The target is a 2Fe-2S ferredoxin from Cereibacter.

Target sequence: MEKATLTFTDVAITVNVPPGSRIIEMSEKVGSGITYGCREGECGTCVTHIIEGSENLSDPSALELRVLSENMAGKDDRLACQCRVLSGAVKVRPG

Starting design, an 84-residue minibinder: SLPTITLDVDAGENSGESDEEWAERMGDDYATQMFEKNGRPPNESEEFRRIRDVAILQFAAKSQKEKARYMRQIFDLARKLFGQ

Structure prediction before any mutation:
């Protein structure tokens, strides 16, 4: 099975996604409450809590880690605009 | 209390699908699964059509504010219909 799954618990929707799908793009399609501003990973408004499956996500860049730190994000938080689902199952909610 | 609905948002098999056709497919699939998972047949009842139609509007909406408003309507309708 080549597709991954991504669940948005705030709207109770799971989507089947190709590997590499960006979380923010899927959130927009299903109307999840994950907010965003710049979409470039610089403003930190798309902070998203990873409930399950963080091992199935793309690795954060140095920029993402810096922005997360500057916005006081926790250890299981990512930027939805910079984060891609690579495999398996991932479950998220707005940060 | 609402069941988790699984949707195939990728239009790979339907590559010629317009945004309107996509929204209709998503909304119909959403309403169908909601009724099935709540133990009711997805028939042509007024209640089914109402939830389906609002879901279609949600998926068709261009702004996140409109999508959130429709999503709230869906939750309110489902709560009234399936009991909370």
């Amino acid at each position: 099975m080549e597709k991954a799954t991504l669940t948005f618990t705030d709207v109770a929707i799971t989507v089947n996604v190709p590997p590499g799908s960006r979380i923010i793009e899927m959130s927009e399609k299903v109307g999840s409450g994950i907010t965003y501003g710049c979409r470039e990973g610089e403003c930190g408004t798309c902070v998203t809590h990873i409930i399950e499956g963080s091992e199935n996500l793309s690795d954060p860049s140095a920029l993402e880690l810096r922005v997360l730190s500057e916005n006081m994000a926790g250890k299981d938080d990512r930027l939805a605009c910079q984060c891609r689902v690579l495999s398996g199952a991932v479950k998220v909610r707005p940060g | 209390s609402l069941p988790t609905i699984t949707l195939d948002v990728d239009a790979g098999e339907n590559s010629g699908e317009s945004d309107e056709e996509w929204a209709e497919r998503m909304g119909d699939d959403y309403a169908t699964q909601m009724f099935e998972k709540n133990g009711r047949p997805p028939n042509e009842s007024e209640e089914f059509r109402r939830i389906r139609d609002v879901a279609i509007l949600q998926f068709a909406a261009k702004s996140q504010k409109e999508k959130a408003r429709y999503m709230r309507q869906i939750f309110d309708l489902a709560r009234k219909l399936f009991g909370q």

No experiments stand behind the structures or binding outcomes described here; all are computed predictions.

## Candidate 1: T6H and W22M

The binder's T6, in its first strand, rests against target T14, and W22, in helix 2, lies against target K29. With T6H and W22M, binding is predicted to hold about steady.

Histidine keeps the T14 contact, while methionine only grazes K29. Neither original side chain seems essential, and the starting sequence remains the working design.

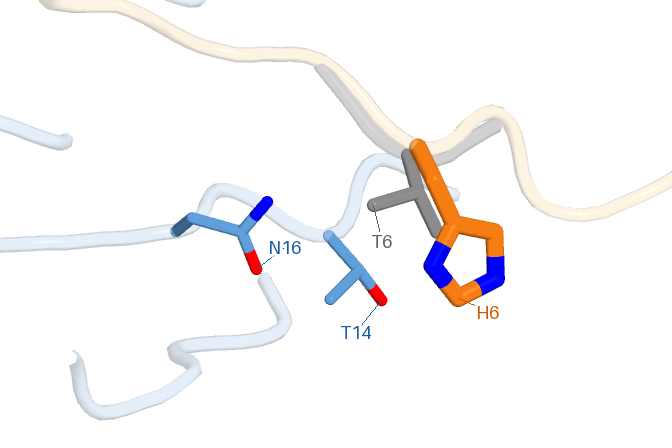
T6H near target T14 and N16, with the old side chain gray, the new one orange and target residues blue. Throughout, dashed lines are the polar contacts of just the one model drawn; some don't hold up in repeat predictions, and the text doesn't count them.

## Candidate 2: V9P and A68Q

The binder's V9, in the loop after the strand, touches target V15 and K29. A68, in helix 4, has no steady partner. When V9P and A68Q are modeled, the complex is stabilized.

Proline stays against V15, and the longer, polar Q68 forms a hydrogen bond to the backbone of target S32. A stiffer loop, the new bond or both could be responsible. This becomes the working design.

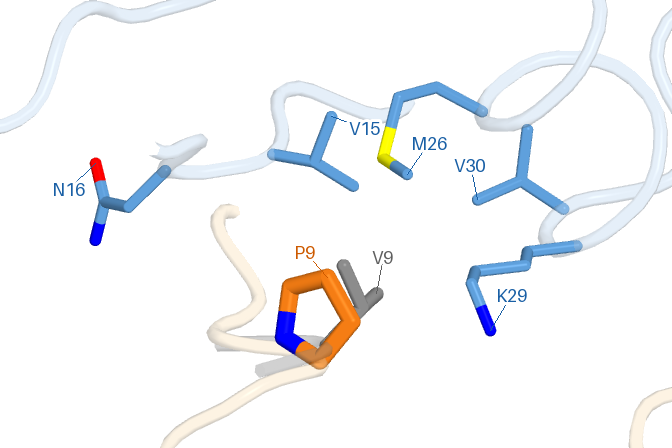
V9P with target V15, N16, M26, K29 and V30.

## Candidate 3: D10F, K37L and D76A

The binder's D10, in helix 1, now sits against target P18, while K37 and D76 make no lasting contact. The predicted outcome of D10F, K37L and D76A is no real change in binding.

Phenylalanine spreads across target V17, P18, M26 and K29, and the other two positions stay off the interface. The broader contact brings no net benefit in this combination, so the edits are set aside.

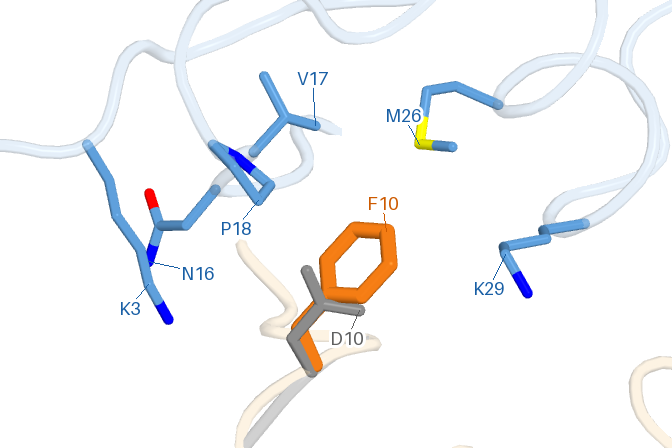
D10F with target K3, N16, V17, P18, M26 and K29.

## Candidate 4: T4F and D8Q

These loop positions flank the binder's strand. T4 touches target A12 and I13, and D8 forms a salt bridge with target K3. T4F and D8Q have little effect on predicted binding.

F4 lies against target T7, T9 and A12, and Q8 gives up the salt bridge for a hydrogen bond to target N16. The exchanges may roughly balance. The working design stays.

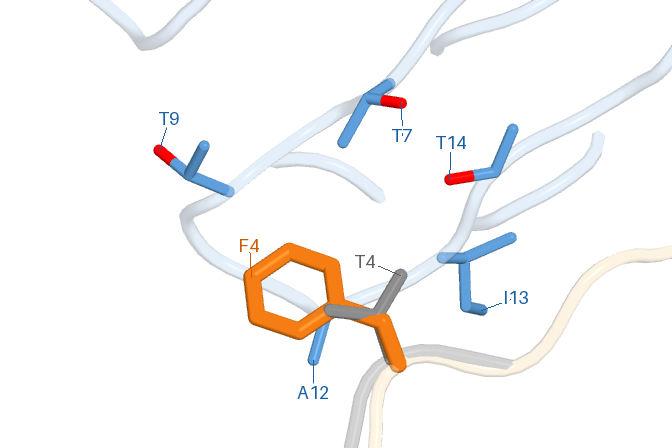
T4F with target T7, T9, A12, I13 and T14.

## Candidate 5: L2M, I5N and D10Q

The binder's L2 grazes target A12, I5 pairs backbone to backbone with target A12 and T14, and D10 touches target P18. Relative to the working design, L2M, I5N and D10Q seem to strongly disfavor the modeled complex.

The contacts are essentially unchanged and do not explain the drop. Asparagine suits a strand less well than isoleucine, which may matter. The edits are discarded.

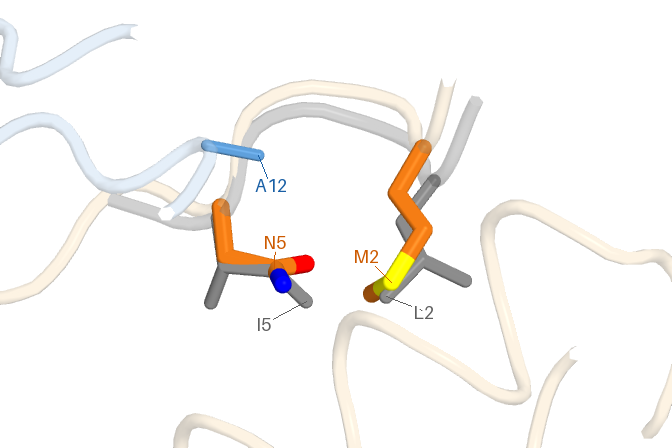
I5N and L2M near target A12.

## Candidate 6: I5L, L7Y and P9H

The binder's I5 and L7 pair with the target's strand, with L7 bonding to the backbone of T14 and N16 and leaning on I13. Binder P9 touches target V15. I5L, L7Y and P9H are expected to weaken binding greatly.

The strand slips out of register. L5 takes over the old contacts of L7, Y7 moves to target V15, M26 and K29, and H9 only brushes target P18 and K29. The larger tyrosine may not fit the original site. None of the edits is kept.

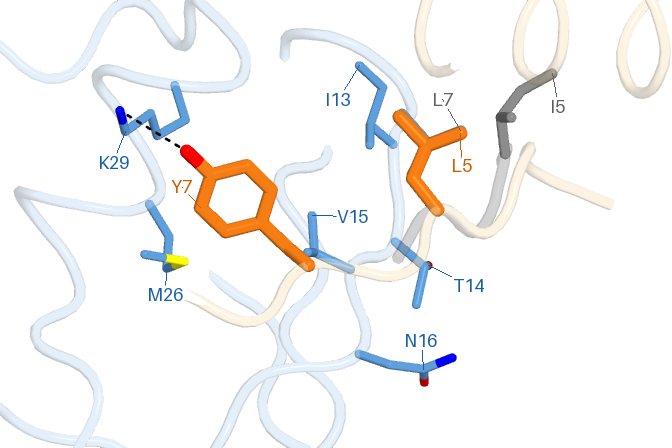
L7Y and I5L with target I13, T14, V15, N16, M26 and K29, the old binder laid onto the new pose.

## Candidate 7: D10F, N14E and F75M

The binder's D10 touches target P18, N14 has no steady partner, and F75, in helix 4, rests on target V11. With D10F, N14E and F75M, predicted binding improves.

F10 covers a nonpolar patch formed by target V17, P18 and M26, and M75 keeps the V11 contact. E14 stays off the interface, while binder Q64 gains a contact with target Y36. An aromatic ring suits that patch, but D10F brought no gain in candidate 3, so its companion edits probably matter. All three enter the working design.

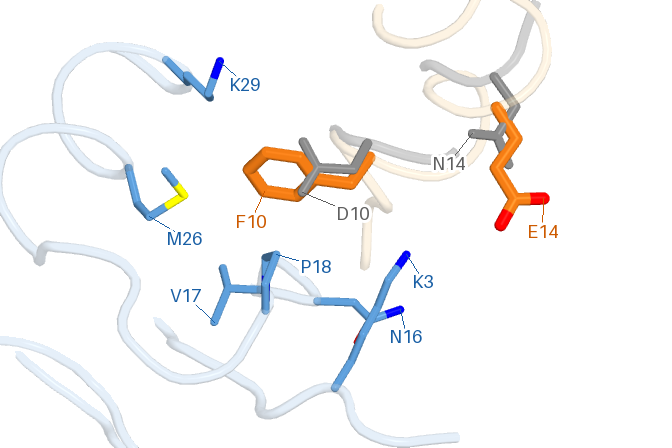
D10F and N14E with target K3, N16, V17, P18, M26 and K29.

## Candidate 8: I5V, I51L and E66D

The binder's I5 pairs with the backbone of target A12 and T14. I51, in helix 3, and E66, in helix 4, have no steady target contact. When I5V, I51L and E66D are modeled, the complex becomes more stable.

Valine, branched near the backbone like isoleucine, preserves the pairing, and L51 and D66 remain off the interface. Elsewhere, binder Q58 and Q64 gain hydrogen bonds to the backbone of target K29 and I34, respectively, and binder P9 reaches K29. These conservative edits may let the binder settle more snugly. They are carried forward together.

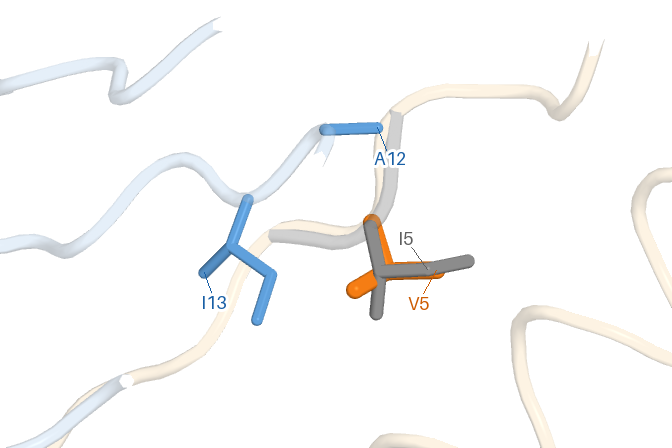
I5V beside target A12 and I13.

## Candidate 9: Q58V and F59E

In the binder's helix 3, Q58 bonds to the backbone of target K29 and V30, which F59 only skims. The predicted outcome of Q58V and F59E is a large loss of binding.

Valine's side chain cannot form those hydrogen bonds, and E59 remains a marginal contact. Binder Q64 also loses target I34 and Y36. The missing glutamine is a plausible cause, though a new charge at 59 could contribute. The working design stands.

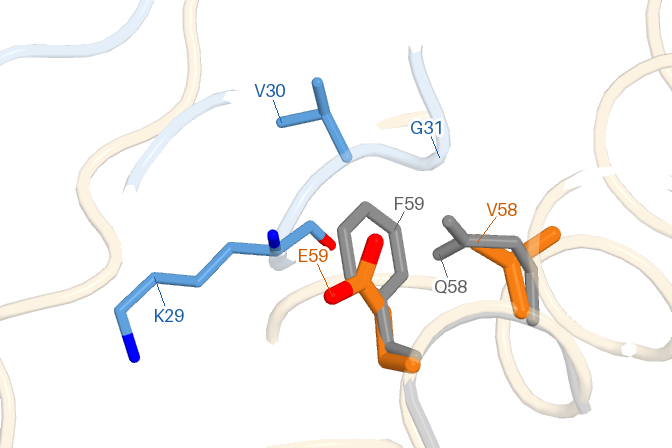
Q58V and F59E with target K29, V30 and G31.

## Candidate 10: L2V, L7M and K67E

The binder's L2 brushes target A12, L7 leans on target I13 from the paired strand, and K67 lies against target E28. L2V, L7M and K67E sharply weaken predicted binding.

V2 and M7 keep the old contacts, but E67 hardly reaches E28, and binder Q58 loses its bond to target K29. Repulsion between the glutamates may play a part, as may the more flexible methionine. The edits are dropped.

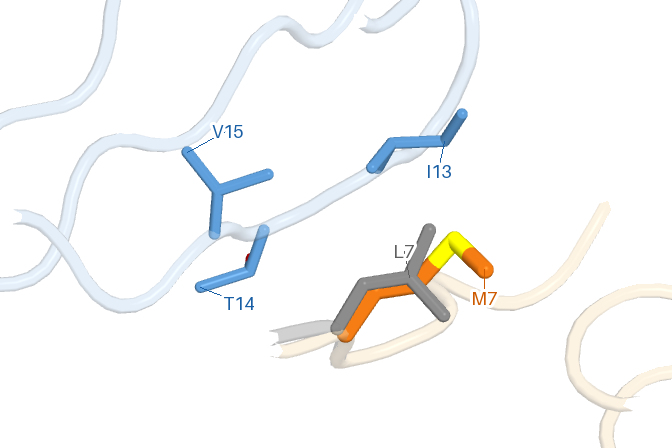
L7M with target I13, T14 and V15.

## Candidate 11: T4E, D8E and P9D

The binder's T4 touches target A12 and I13, D8 meets target K3 and N16, and P9 sits against target V15 and K29. Relative to the working design, T4E, D8E and P9D seem to make the modeled complex much less favorable.

E4 and E8 form hydrogen bonds to target T14 and N16, respectively, but the K3 salt bridge is gone. D9 leaves V15, and binder F10 shifts off target V17 and P18. A charged side chain is probably a poor partner for the nonpolar V15. Nothing is carried forward.

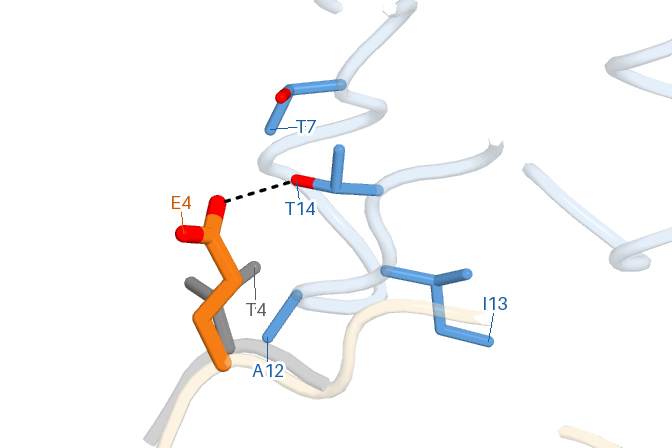
T4E with target T7, A12, I13 and T14.

## Candidate 12: V5A and L7M

The binder's V5 and L7 pair with the target's backbone at A12, T14 and N16, and L7 also touches target I13. V5A and L7M are expected to weaken binding substantially.

The pairing survives, but binder Q58 and Q64 lose their bonds to target K29 and I34. Alanine favors strands less than valine, and methionine is floppier than leucine, so either could loosen the binder's seating. The working design is unchanged.

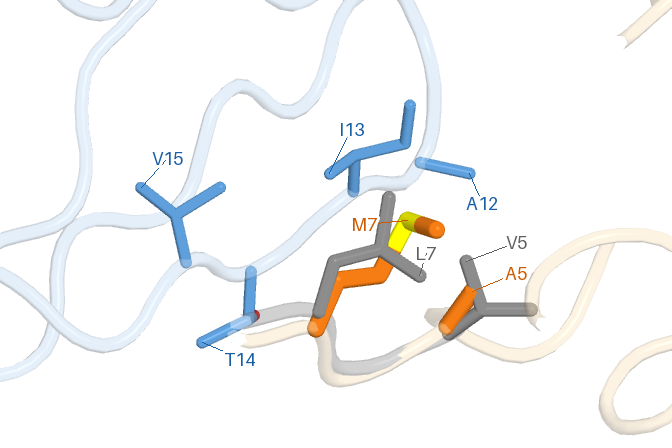
L7M and V5A with target A12, I13, T14 and V15.

## Candidate 13: V5E and P9W

The binder's V5 pairs with target A12 and T14, and P9 nestles against target V15 and K29. With V5E and P9W, predicted binding weakens dramatically.

No reliable bound arrangement emerges, so there are no new contacts to interpret. A charge in the strand or a bulky tryptophan in proline's place could be disruptive. Both edits are discarded.

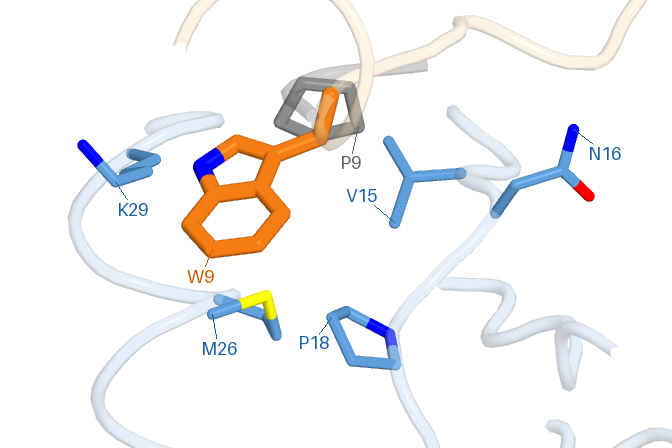
P9W with target V15, N16, P18, M26 and K29.

## Candidate 14: P9H and K67R

The binder's P9 touches target V15 and K29, and K67 rests on target E28. When P9H and K67R are modeled, the complex is strongly destabilized.

H9 keeps K29 but loses V15, and binder F10 loses target M26. R67 is still positive yet only skims E28, so charge alone does not secure that contact. As in candidates 6 and 11, replacing proline coincides with leaving V15, which suggests that this spot prefers a compact, nonpolar residue. Neither edit is kept.

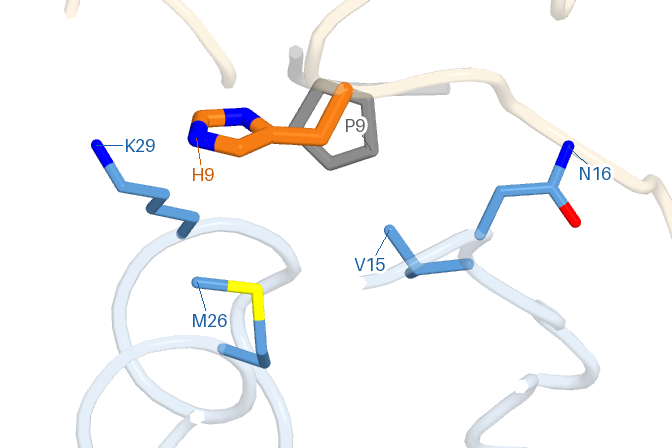
P9H with target V15, N16, M26 and K29.

## Candidate 15: T4Y, L7H and F59D

The binder's T4 touches target A12 and I13, L7 leans on I13 from the paired strand, and F59 grazes target K29 and V30. The predicted outcome of T4Y, L7H and F59D is a severe loss of binding.

The binder has no dependable placement on the target. An aromatic residue at 4 was tolerated in candidate 4, so suspicion falls more on the polar replacements for L7 and F59. The working design stays.

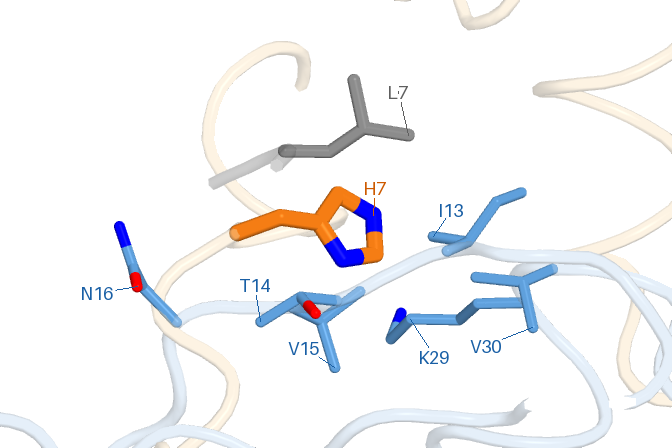
L7H with target I13, T14, V15, N16, K29 and V30, the variant laid onto the earlier design's pose.

## Candidate 16: L2I, L7M and F59Y

The binder's L2 skims target A12, L7 pairs with the target's strand and touches I13, and F59 lightly meets target K29 and V30. L2I, L7M and F59Y greatly weaken predicted binding.

Y59 settles against K29 and the contacts at 2 and 7 persist, while binder T6 and F10 lose target T14 and V17, respectively. These shifts hardly explain so large a drop. Every candidate with L7M fares badly, hinting that leucine's shape matters, though the edit never appears alone. These edits are also dropped.

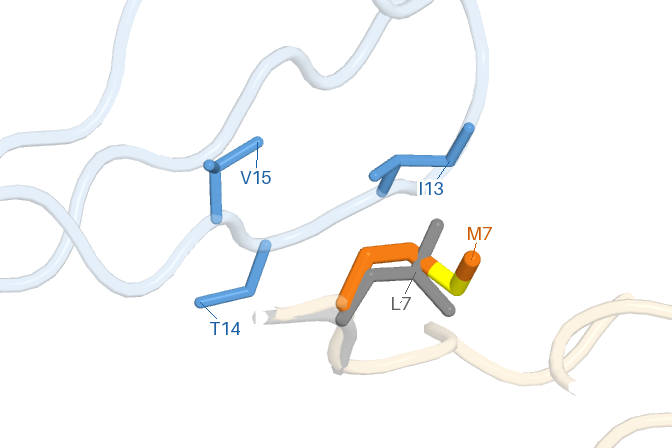
L7M beside target I13, T14 and V15.

## What the target wants

The best design is candidate 8, which carries I5V, V9P, D10F, N14E, I51L, E66D, A68Q and F75M. It is predicted to bind far better than the start, with a confidently modeled interface.

Final sequence: SLPTVTLDPFAGEESGESDEEWAERMGDDYATQMFEKNGRPPNESEEFRRLRDVAILQFAAKSQKDKQRYMRQIMDLARKLFGQ

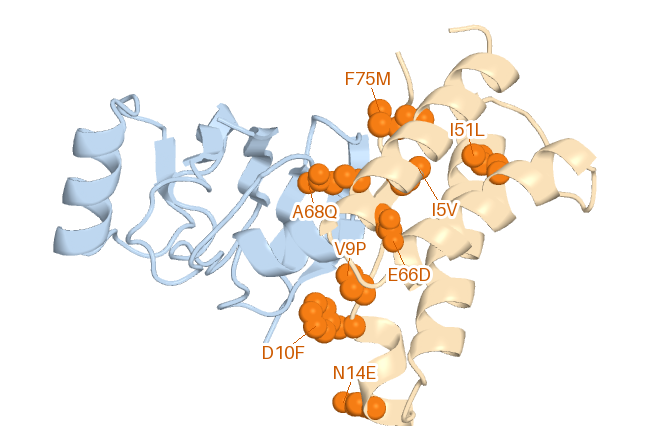
The final complex, with the target pale blue, the binder pale orange and side chains that differ from the start as orange spheres.

Edits always came in groups, so preferences at single positions are inferences. The predictions favor a binder strand paired with the target's backbone at A12, T14 and N16, with valine or isoleucine at binder position 5 and leucine at 7, against target I13. Next come a compact proline at 9, against target V15, and a phenylalanine at 10, which fits over target V17, P18 and M26 without assuring a gain.

From the binder's helices, the predictions favor glutamines at 58, 64 and 68 that bond to the target's backbone between K29 and I34. They also favor lysine at 67 beside target E28, and nonpolar side chains at 71 and 75 over target V11.

Binder positions 4, 6, 8 and 22 appear to allow some variation. The changes to avoid, on these predictions, are polar or very small residues at 5, replacements for L7, bulky or charged residues at 9, loss of Q58, and acidic residues at 59 or 67.